# Designing a minibinder against a sigma-70 region 4 protein

The target is an RNA polymerase sigma factor 70 region 4 type 2 domain-containing protein from Pseudomonadota.

Target sequence: MPDSTSNPELIGALALHYDDLVAYIRRRFQGSQFAREVVHDVCVQLLEKPPQQPVKLPFAFLRKVSFNKAIDRRRADNSRAALIDYTADVPDWHVHDLDGAASLDFEQQLHALLAIIDSLPARARQVFLLHRIHGMPQKEIATELGISLNMVTQHFSRAMHTIARQWEPARRALATP

The site is largely helical, with hydrophobic side chains interspersed with charged ones. The binder, 63 residues long, meets it mainly through its first two helices.

Starting binder: MSRRQRRLFRRFAARFRRAFRRLQRRRGGSADPSILFLNLFLYFLFNGGDFDLSDEDFDFFFF

A model of the two together, with the target as the first chain:
């Protein structure tokens, strides 16, 4: 069985085709911010729960997942609003909205990420910071901390899973005033 | 948190902000901050917090 498309290959496809995915959703559901949020959610979701099966056509897969996510979000929005709006295209005001939202959204997201890292168990946080921030190889971390390489790997994996699991809820909490 | 961990934390935040400003400059002021943040977050998860990349590597990961 060939090794499936790894997370780096799928993430590479996301990075390469991100704007195409956003345009794909924007054309079908209208709303630049809505489309970006949908694709962002898909990216985070795939980091938390990578596909169990190999992905043969990454872009086609990403379009399908993004489309289904958009349907689900639009359906939820319509239920809360008790009104379905099928009307014409909304003019693009991205220049003003983007600039204002850009500053607040970035710093809020960065703060949320740092808070998640700060909340890690002490040893997992230590391993994560040394490996991902300081750039120390895991074997060297094991020597420095006086623990086995296997324990370093377990602490790092725990940190990565915690960050991935907690990011989507934290980002979602930031999305609304 | 130890003094070393606090220093690494501040270094990461500074590097992340610097990378964000570089991305914003290269994409222009109309770039969606959620997209920029997502790209930086994904890069960080898979490659670590060293954002001091050549222009060629930067373009590969972010454009």
């Amino acid at each position: 069985m060939p090794d499936s498309t790894s997370n780096p290959e799928l993430i590479g496809a996301l990075a390469l085709h991100y704007d195409d995915l956003v345009a794909y959703i924007r054309r079908r559901f209208q709303g630049s911010q809505f489309a970006r949020e949908v694709v962002h959610d898909v990216c985070v979701q795939l980091l938390e729960k990578p596909p169990q099966q190999p992905v043969k056509l990454p872009f086609a897969f990403l379009r399908k997942v993004s489309f289904n996510k958009a349907i689900d979000r639009r359906r939820a929005d319509n239920s809360r609003a008790a009104l379905i709006d099928y009307t014409a295209d909304v003019p693009d005001w991205h220049v003003h909205d983007l600039d204002g939202a850009a500053s607040l959204d970035f710093e809020q997201q960065l703060h949320a990420l740092l808070a998640i890292i700060d909340s890690l168990p002490a040893r997992a946080r230590q391993v994560f910071l040394l490996h991902r921030i300081h750039g120390m190889p895991q074997k060297e971390i094991a020597t420095e901390l006086g623990i086995s390489l296997n324990m370093v790997t377990q602490h790092f994996s725990r940190a990565m899973h915690t960050i991935a699991r907690q990011w989507e809820p934290a980002r979602r909490a930031l999305a609304t005033p | 948190m130890s003094r070393r961990q606090r220093r690494l934390f501040r270094r990461f935040a500074a590097r992340f902000r610097r990378a964000f400003r570089r991305l914003q400059r290269r994409r222009g002021g109309s770039a969606d901050p959620s997209i920029l943040f997502l790209n930086l977050f994904l890069y960080f998860l898979f490659n670590g917090g060293d954002f001091d990349l050549s222009d060629e590597d930067f373009d590969f990961f972010f454009f």

All structures and all effects on binding described here are computed, not measured. Each step makes substitutions in the reference, the best binder so far, and is compared with it.

## Step 1: F41L

Q: What happens when F41L replaces a ring in helix 2 with leucine?

A: F41L is predicted to strengthen binding and enters the reference. The phenylalanine lies against target L113, I163 and W167; leucine keeps L113 and W167. The binder repositions, bringing its F46 against target L14, A15 and Y18. A smaller hydrophobic side chain may let the helix settle more comfortably.

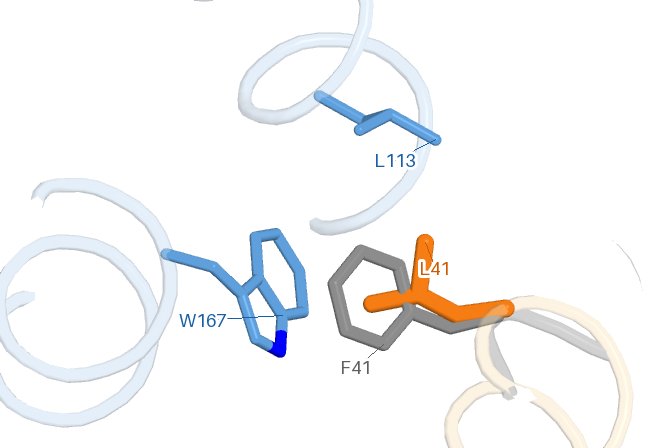
F41L near target L113 and W167, with the old binder laid onto the new pose, the old side chain gray, the new orange and target residues blue. Throughout, dashed lines are the polar contacts of just the one model drawn; the text counts only contacts that most of the models share.

## Step 2: R4K/F44Y

Q: How does the binder respond to R4K/F44Y, two conservative substitutions?

A: The pair scores far below the reference and is dropped. In the reference, binder R4 in helix 1 forms a salt bridge with target E144, and binder F44 in helix 2 rests against target F128, R132 and I133. The variant cannot be placed reliably, and neither substitution can be singled out.

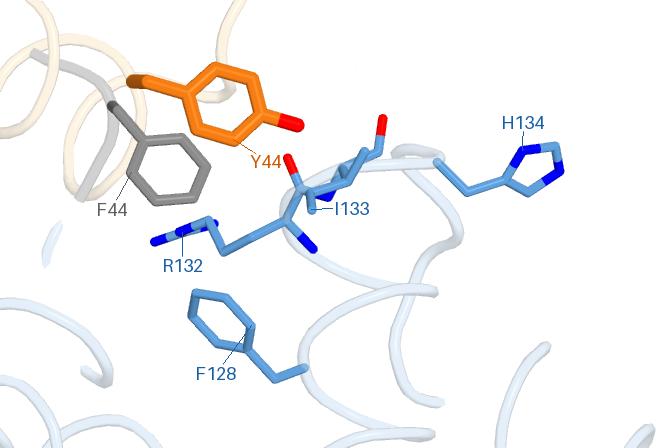
F44Y near target F128, R132, I133 and H134, with the variant laid onto the earlier pose.

## Step 3: Q5E

Q: What does a negative charge in helix 1, Q5E, do?

A: Q5E is expected to enhance affinity and is carried forward. Glutamine's hydrogen bond to target R125 becomes a salt bridge, while contact with target L129 remains. Complementary charge at the same side-chain length is a plausible explanation. The binder also moves: its L41 and L45 reach target W93, and its F46 loses the contacts gained in step 1.

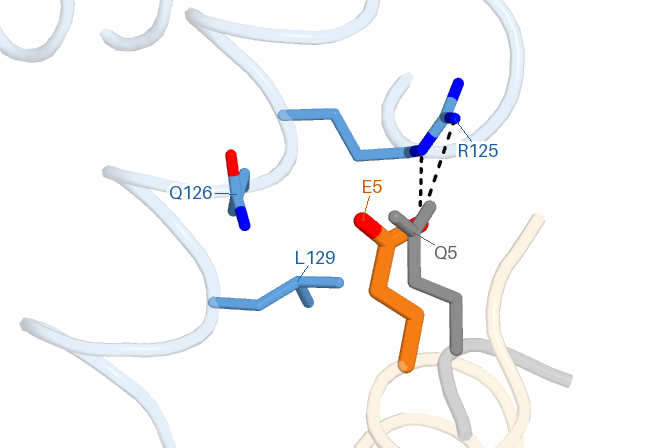
Q5E with target R125, Q126 and L129.

## Step 4: L41A/F44Q

Q: What follows from L41A/F44Q in helix 2?

A: The predicted effect is strongly negative, so the reference stays. Binder L41 had contacted target W93, L113 and W167, and binder F44 target F128, R132 and I133. The variant has no dependable binding orientation. Shortening one side chain and making the other polar probably removes too much hydrophobic surface, though their shares are unknown.

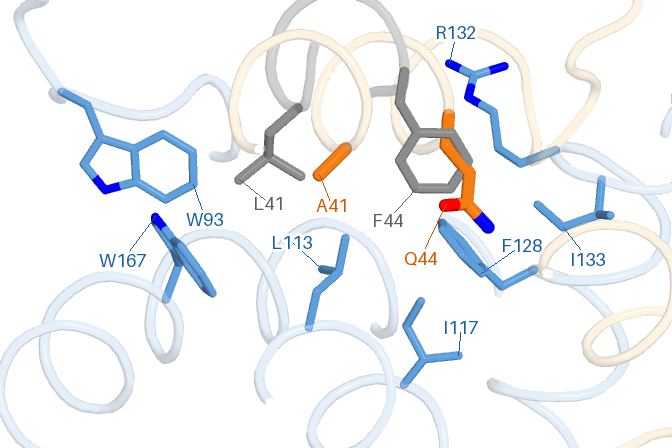
L41A/F44Q laid onto the earlier pose, near target W93, L113, F128, I133 and W167.

## Step 5: L45A

Q: How does L45A, further along helix 2, compare?

A: L45A is expected to hurt and is not kept. Alanine preserves the backbone hydrogen bond to target R132 but loses leucine's contacts with target W93 and M160. As the binder shifts, its L41 and L42 also leave W93. The side chain evidently contributes something that the backbone bond cannot replace.

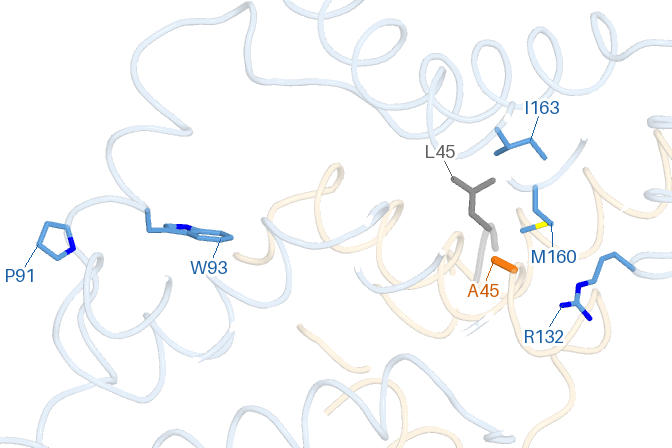
L45A with target P91, W93, R132, M160 and I163.

## Step 6: F44Y

Q: What does F44Y do on its own?

A: It is predicted to weaken binding and is set aside. Tyrosine still touches target R132 and forms a hydrogen bond to its backbone, but gives up phenylalanine's contacts with target F128 and I133. Binder L8 also loses I133 as the complex rearranges. The new polar bond appears not to repay the lost hydrophobic contact.

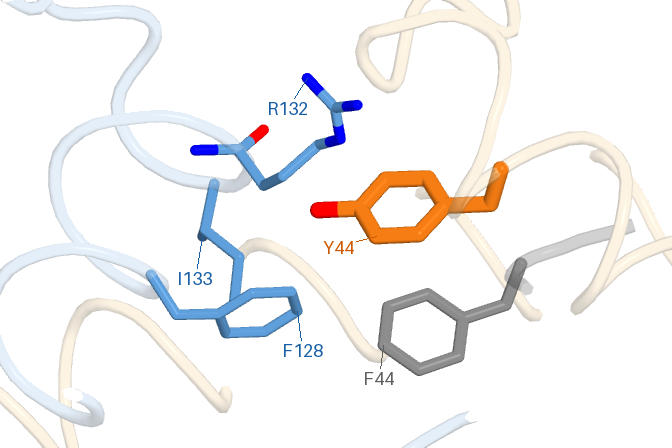
F44Y with target F128, R132 and I133.

## Step 7: F16G

Q: What is the effect of F16G in helix 1?

A: F16G is expected to reduce affinity sharply, and the reference is unchanged. The ring covers target F106 and L110, whereas glycine only grazes F106, and the binder is displaced. Lost hydrophobic contact is a likely cause, and glycine's flexibility may also destabilize the helix.

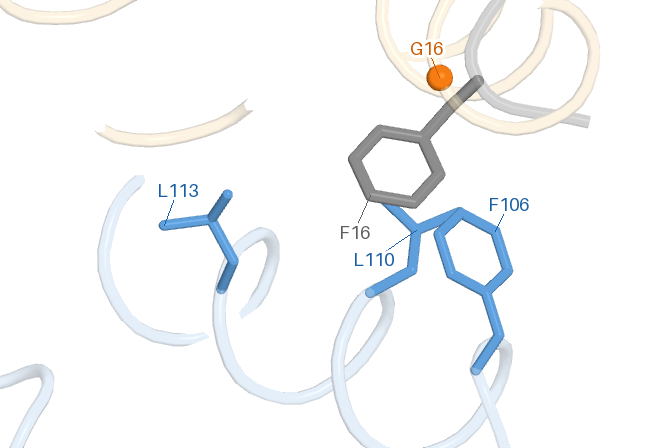
F16G with target F106, L110 and L113.

## Step 8: F61W

Q: Does a larger ring in helix 3, F61W, make a difference?

A: It scores about level with the reference and is not adopted. Phenylalanine only brushes target Y24, R28 and R63, and tryptophan finds no lasting partner. Neighboring binder F60 loses its contacts with Y24 and R63 without evident cost, suggesting that this end of the binder contributes little.

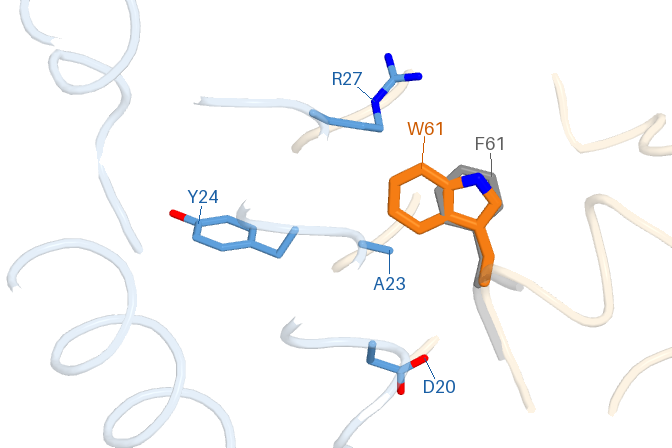
F61W near target D20, A23, Y24 and R27, with the old binder laid onto the new pose.

## Step 9: I35F

Q: What comes of I35F, early in helix 2?

A: Predicted binding is essentially unchanged, so isoleucine stays. It has no persistent target contact in the reference, while phenylalanine reaches target Y18. In the altered arrangement, binder L45 gains target F128 and I163, but binder L41 and L42 lose target W93. The gains and losses may cancel.

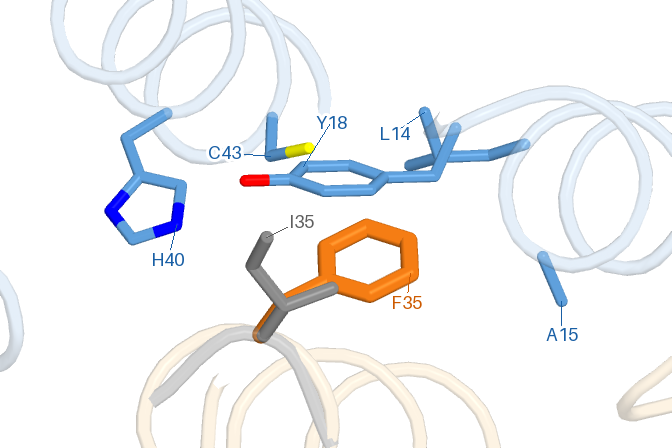
I35F near target L14, A15, Y18, H40 and C43, with the old binder laid onto the new pose.

## Step 10: F9T

Q: How does F9T, putting a small polar residue in helix 1, fare?

A: The predicted effect is about neutral, and F9T is not retained. Phenylalanine contacts target L114, I117, D118 and L129; threonine only skims L114 and L129. The binder adjusts so that its F12 reaches target I117 and its R11 target I133. That may compensate, although the contacts do not fully explain this tolerance.

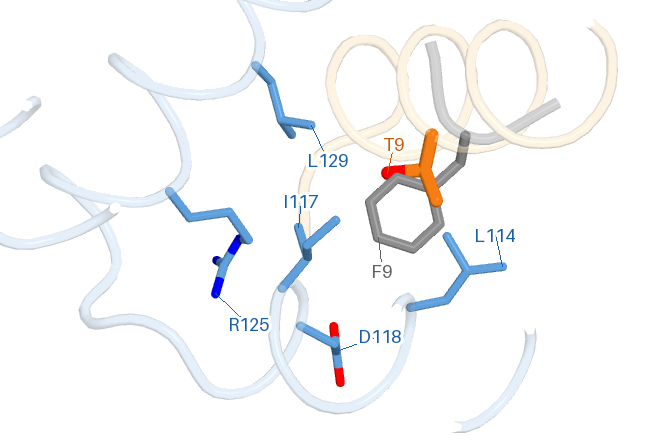
F9T with target L114, I117, D118, R125 and L129.

## Step 11: F37Y

Q: What does adding a hydroxyl in helix 2, through F37Y, do?

A: F37Y is predicted to weaken binding greatly and is discarded. Phenylalanine nestles among target F106, Q109, L110, L113 and W167; with tyrosine, no reliable complex emerges. This mostly hydrophobic pocket may lack room for the hydroxyl, or a partner to replace the water it would shed.

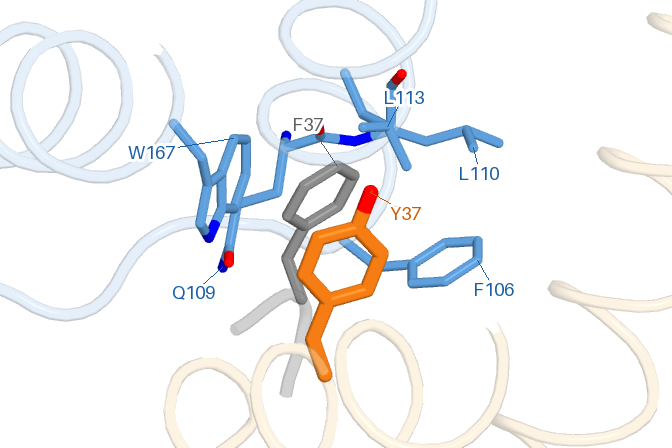
F37Y with target F106, Q109, L110, L113 and W167.

## Step 12: F16H/D57N

Q: What is the result of F16H/D57N, in helices 1 and 3?

A: This variant scores far below the reference and goes no further. Its placement is uncertain. Binder F16 had lain against target F106 and L110, while binder D57 had no regular partner. A polar histidine covering that patch poorly would fit step 7, but D57N cannot be ruled out.

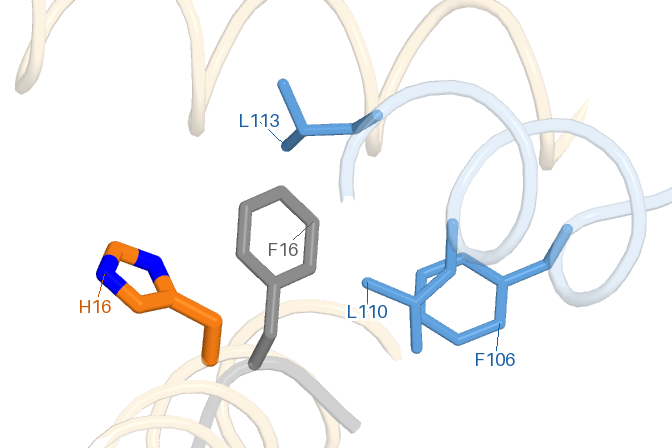
F16H near target F106, L110 and L113, with the variant laid onto the earlier pose.

## Step 13: L41I

Q: How does L41I, exchanging leucine for its isomer, compare?

A: The predicted effect is negative, and leucine remains. Both side chains touch target W93, L113 and W167, so their partners do not explain the difference. Isoleucine branches closer to the backbone, which may suit the helix or the available space less well.

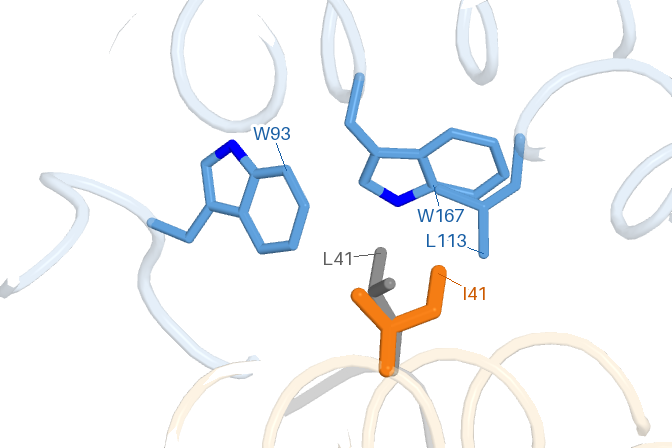
L41I with target W93, L113 and W167.

## Step 14: A14R/P33V

Q: What happens with A14R/P33V, in helices 1 and 2?

A: The pair is expected to help, and both substitutions join the reference. Binder position 14 makes no sustained target contact before or after. Proline 33 only lightly meets target S103, L104 and Q109, whereas valine sits against target D105 and F106. Binder S34 moves its hydrogen bond from the target's L104 backbone to Q109. Closer packing here could explain the gain, but neither substitution is tested alone.

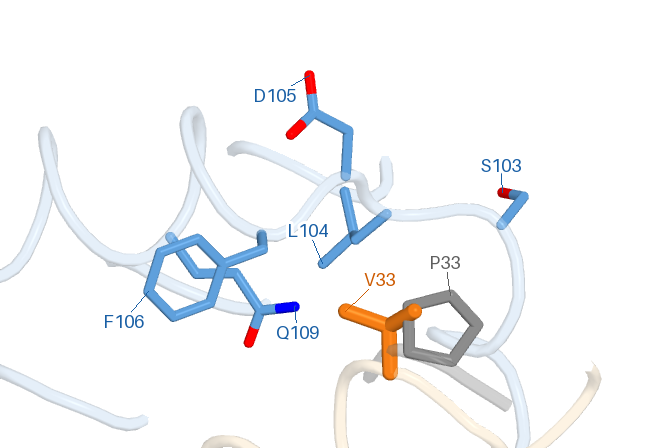
P33V with target S103, L104, D105, F106 and Q109.

## Step 15: F46E

Q: What does F46E, replacing a helix 2 ring with an acid, change?

A: It is expected to leave affinity much as it is, and is not taken up. Phenylalanine makes only glancing contact with target R132. After some repositioning, glutamate touches target V90 and hydrogen-bonds to R132 through the binder backbone. The ring seems dispensable, and the new contacts bring no clear advantage.

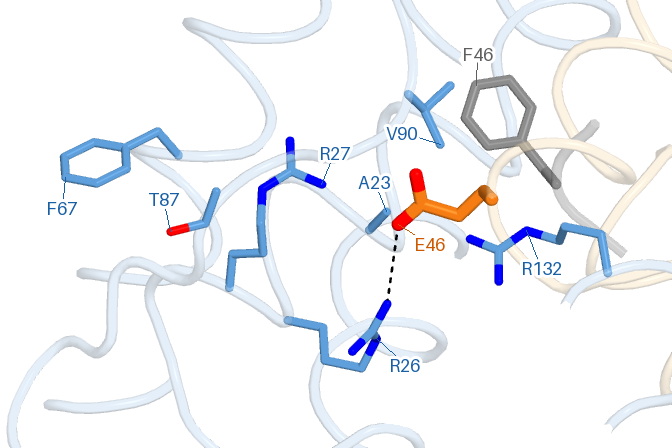
F46E with target residues including R26, R27, V90 and R132.

## Step 16: L45Y/F63W

Q: How do the larger side chains of L45Y/F63W fare?

A: They are expected to reduce affinity severely and are rejected. Tyrosine keeps leucine's backbone hydrogen bond to target R132 and its contact with target M160, but loses target I163 as the binder moves. At the binder's tail, F63 has no stable partner and tryptophan just reaches target R75. Tyrosine may fit poorly, but its effect is not isolated.

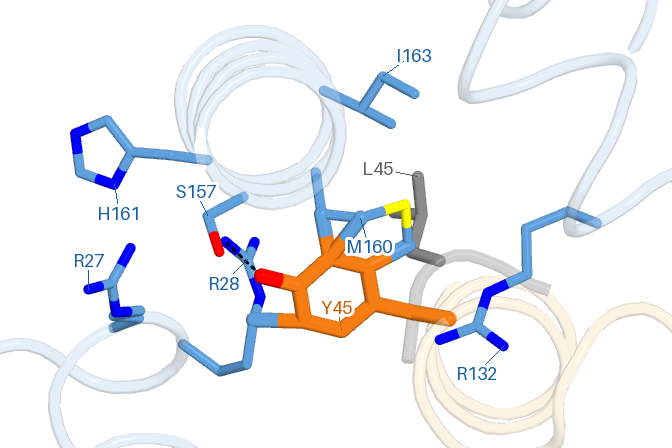
L45Y with target residues including R132, M160 and I163.

## Step 17: S30T

Q: Does S30T, in the loop between helices 1 and 2, matter?

A: S30T scores roughly the same as the reference and is left out. Neither residue engages the target consistently, which fits a tolerant loop position. Binder R15 gains a hydrogen bond to the backbone of target I133, without predicted benefit.

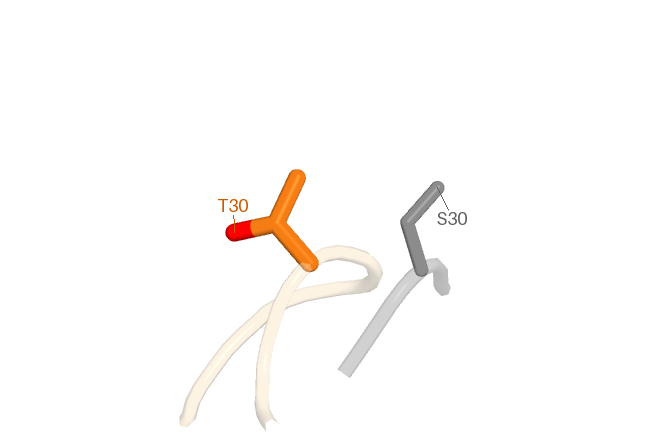
S30T, with no target residue close enough to be drawn.

## Step 18: L41I

Q: What does L41I do now that the reference contains A14R/P33V?

A: It again scores below the reference, so leucine is kept. Both isomers contact target L113 and W167. Binder R11 gains a hydrogen bond to target H134 and binder F16 reaches target L113, yet these do not offset the loss. The repeat points to side-chain shape as the likely issue.

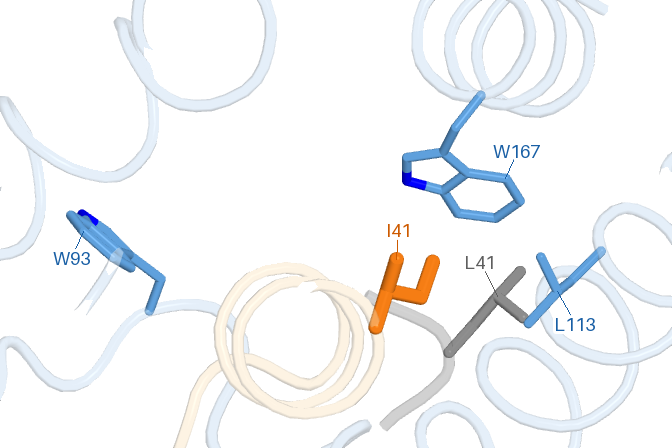
L41I with target W93, L113 and W167.

## What the target wants from a binder

The best design overall comes from step 14 and carries Q5E/A14R/P33V/F41L. It is predicted to bind far better than the start, with a confidently modelled interface.

Final binder: MSRRERRLFRRFARRFRRAFRRLQRRRGGSADVSILFLNLLLYFLFNGGDFDLSDEDFDFFFF

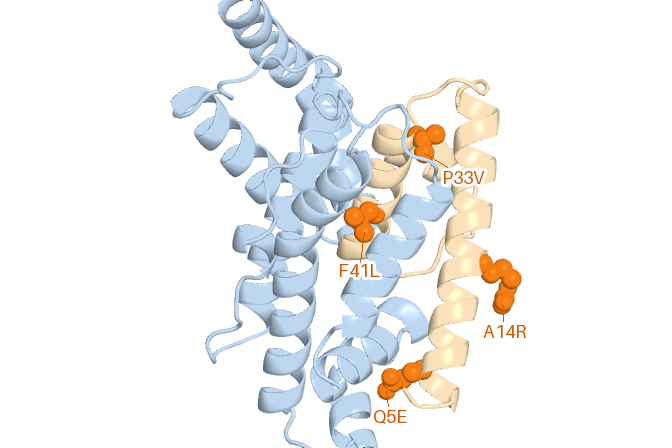
The final complex, with the target pale blue, the binder pale orange and the side chains that differ from the start as orange spheres.

The predictions favor a closely fitted hydrophobic core. They prefer phenylalanine at binder position 16 against target F106 and L110, at 37 in the pocket lined by target F106, L110, L113 and W167, and at 44 against target F128 and I133. Leucine suits binder position 41, beside target L113 and W167, better than phenylalanine or isoleucine. It is also favored at 45, against target M160 and I163. Binder L8, F12 and F20 extend this surface but are untested.

Around the core, the predictions favor glutamate at binder position 5, opposite target R125, and V33 together with R14. The model also retains salt bridges from binder R4 to target E144 and from binder R17 to target E107, and backbone hydrogen bonds from binder L45 and G49 to target R132.

The changes to avoid, on these predictions, are hydroxyls on the rings at binder positions 37 and 44, removal of side-chain bulk at 16 or 45, and isoleucine at 41. Binder positions 9, 30, 35, 46 and 61 tolerate the substitutions tried without gaining from them, so an extra contact alone is no sign of stronger predicted binding.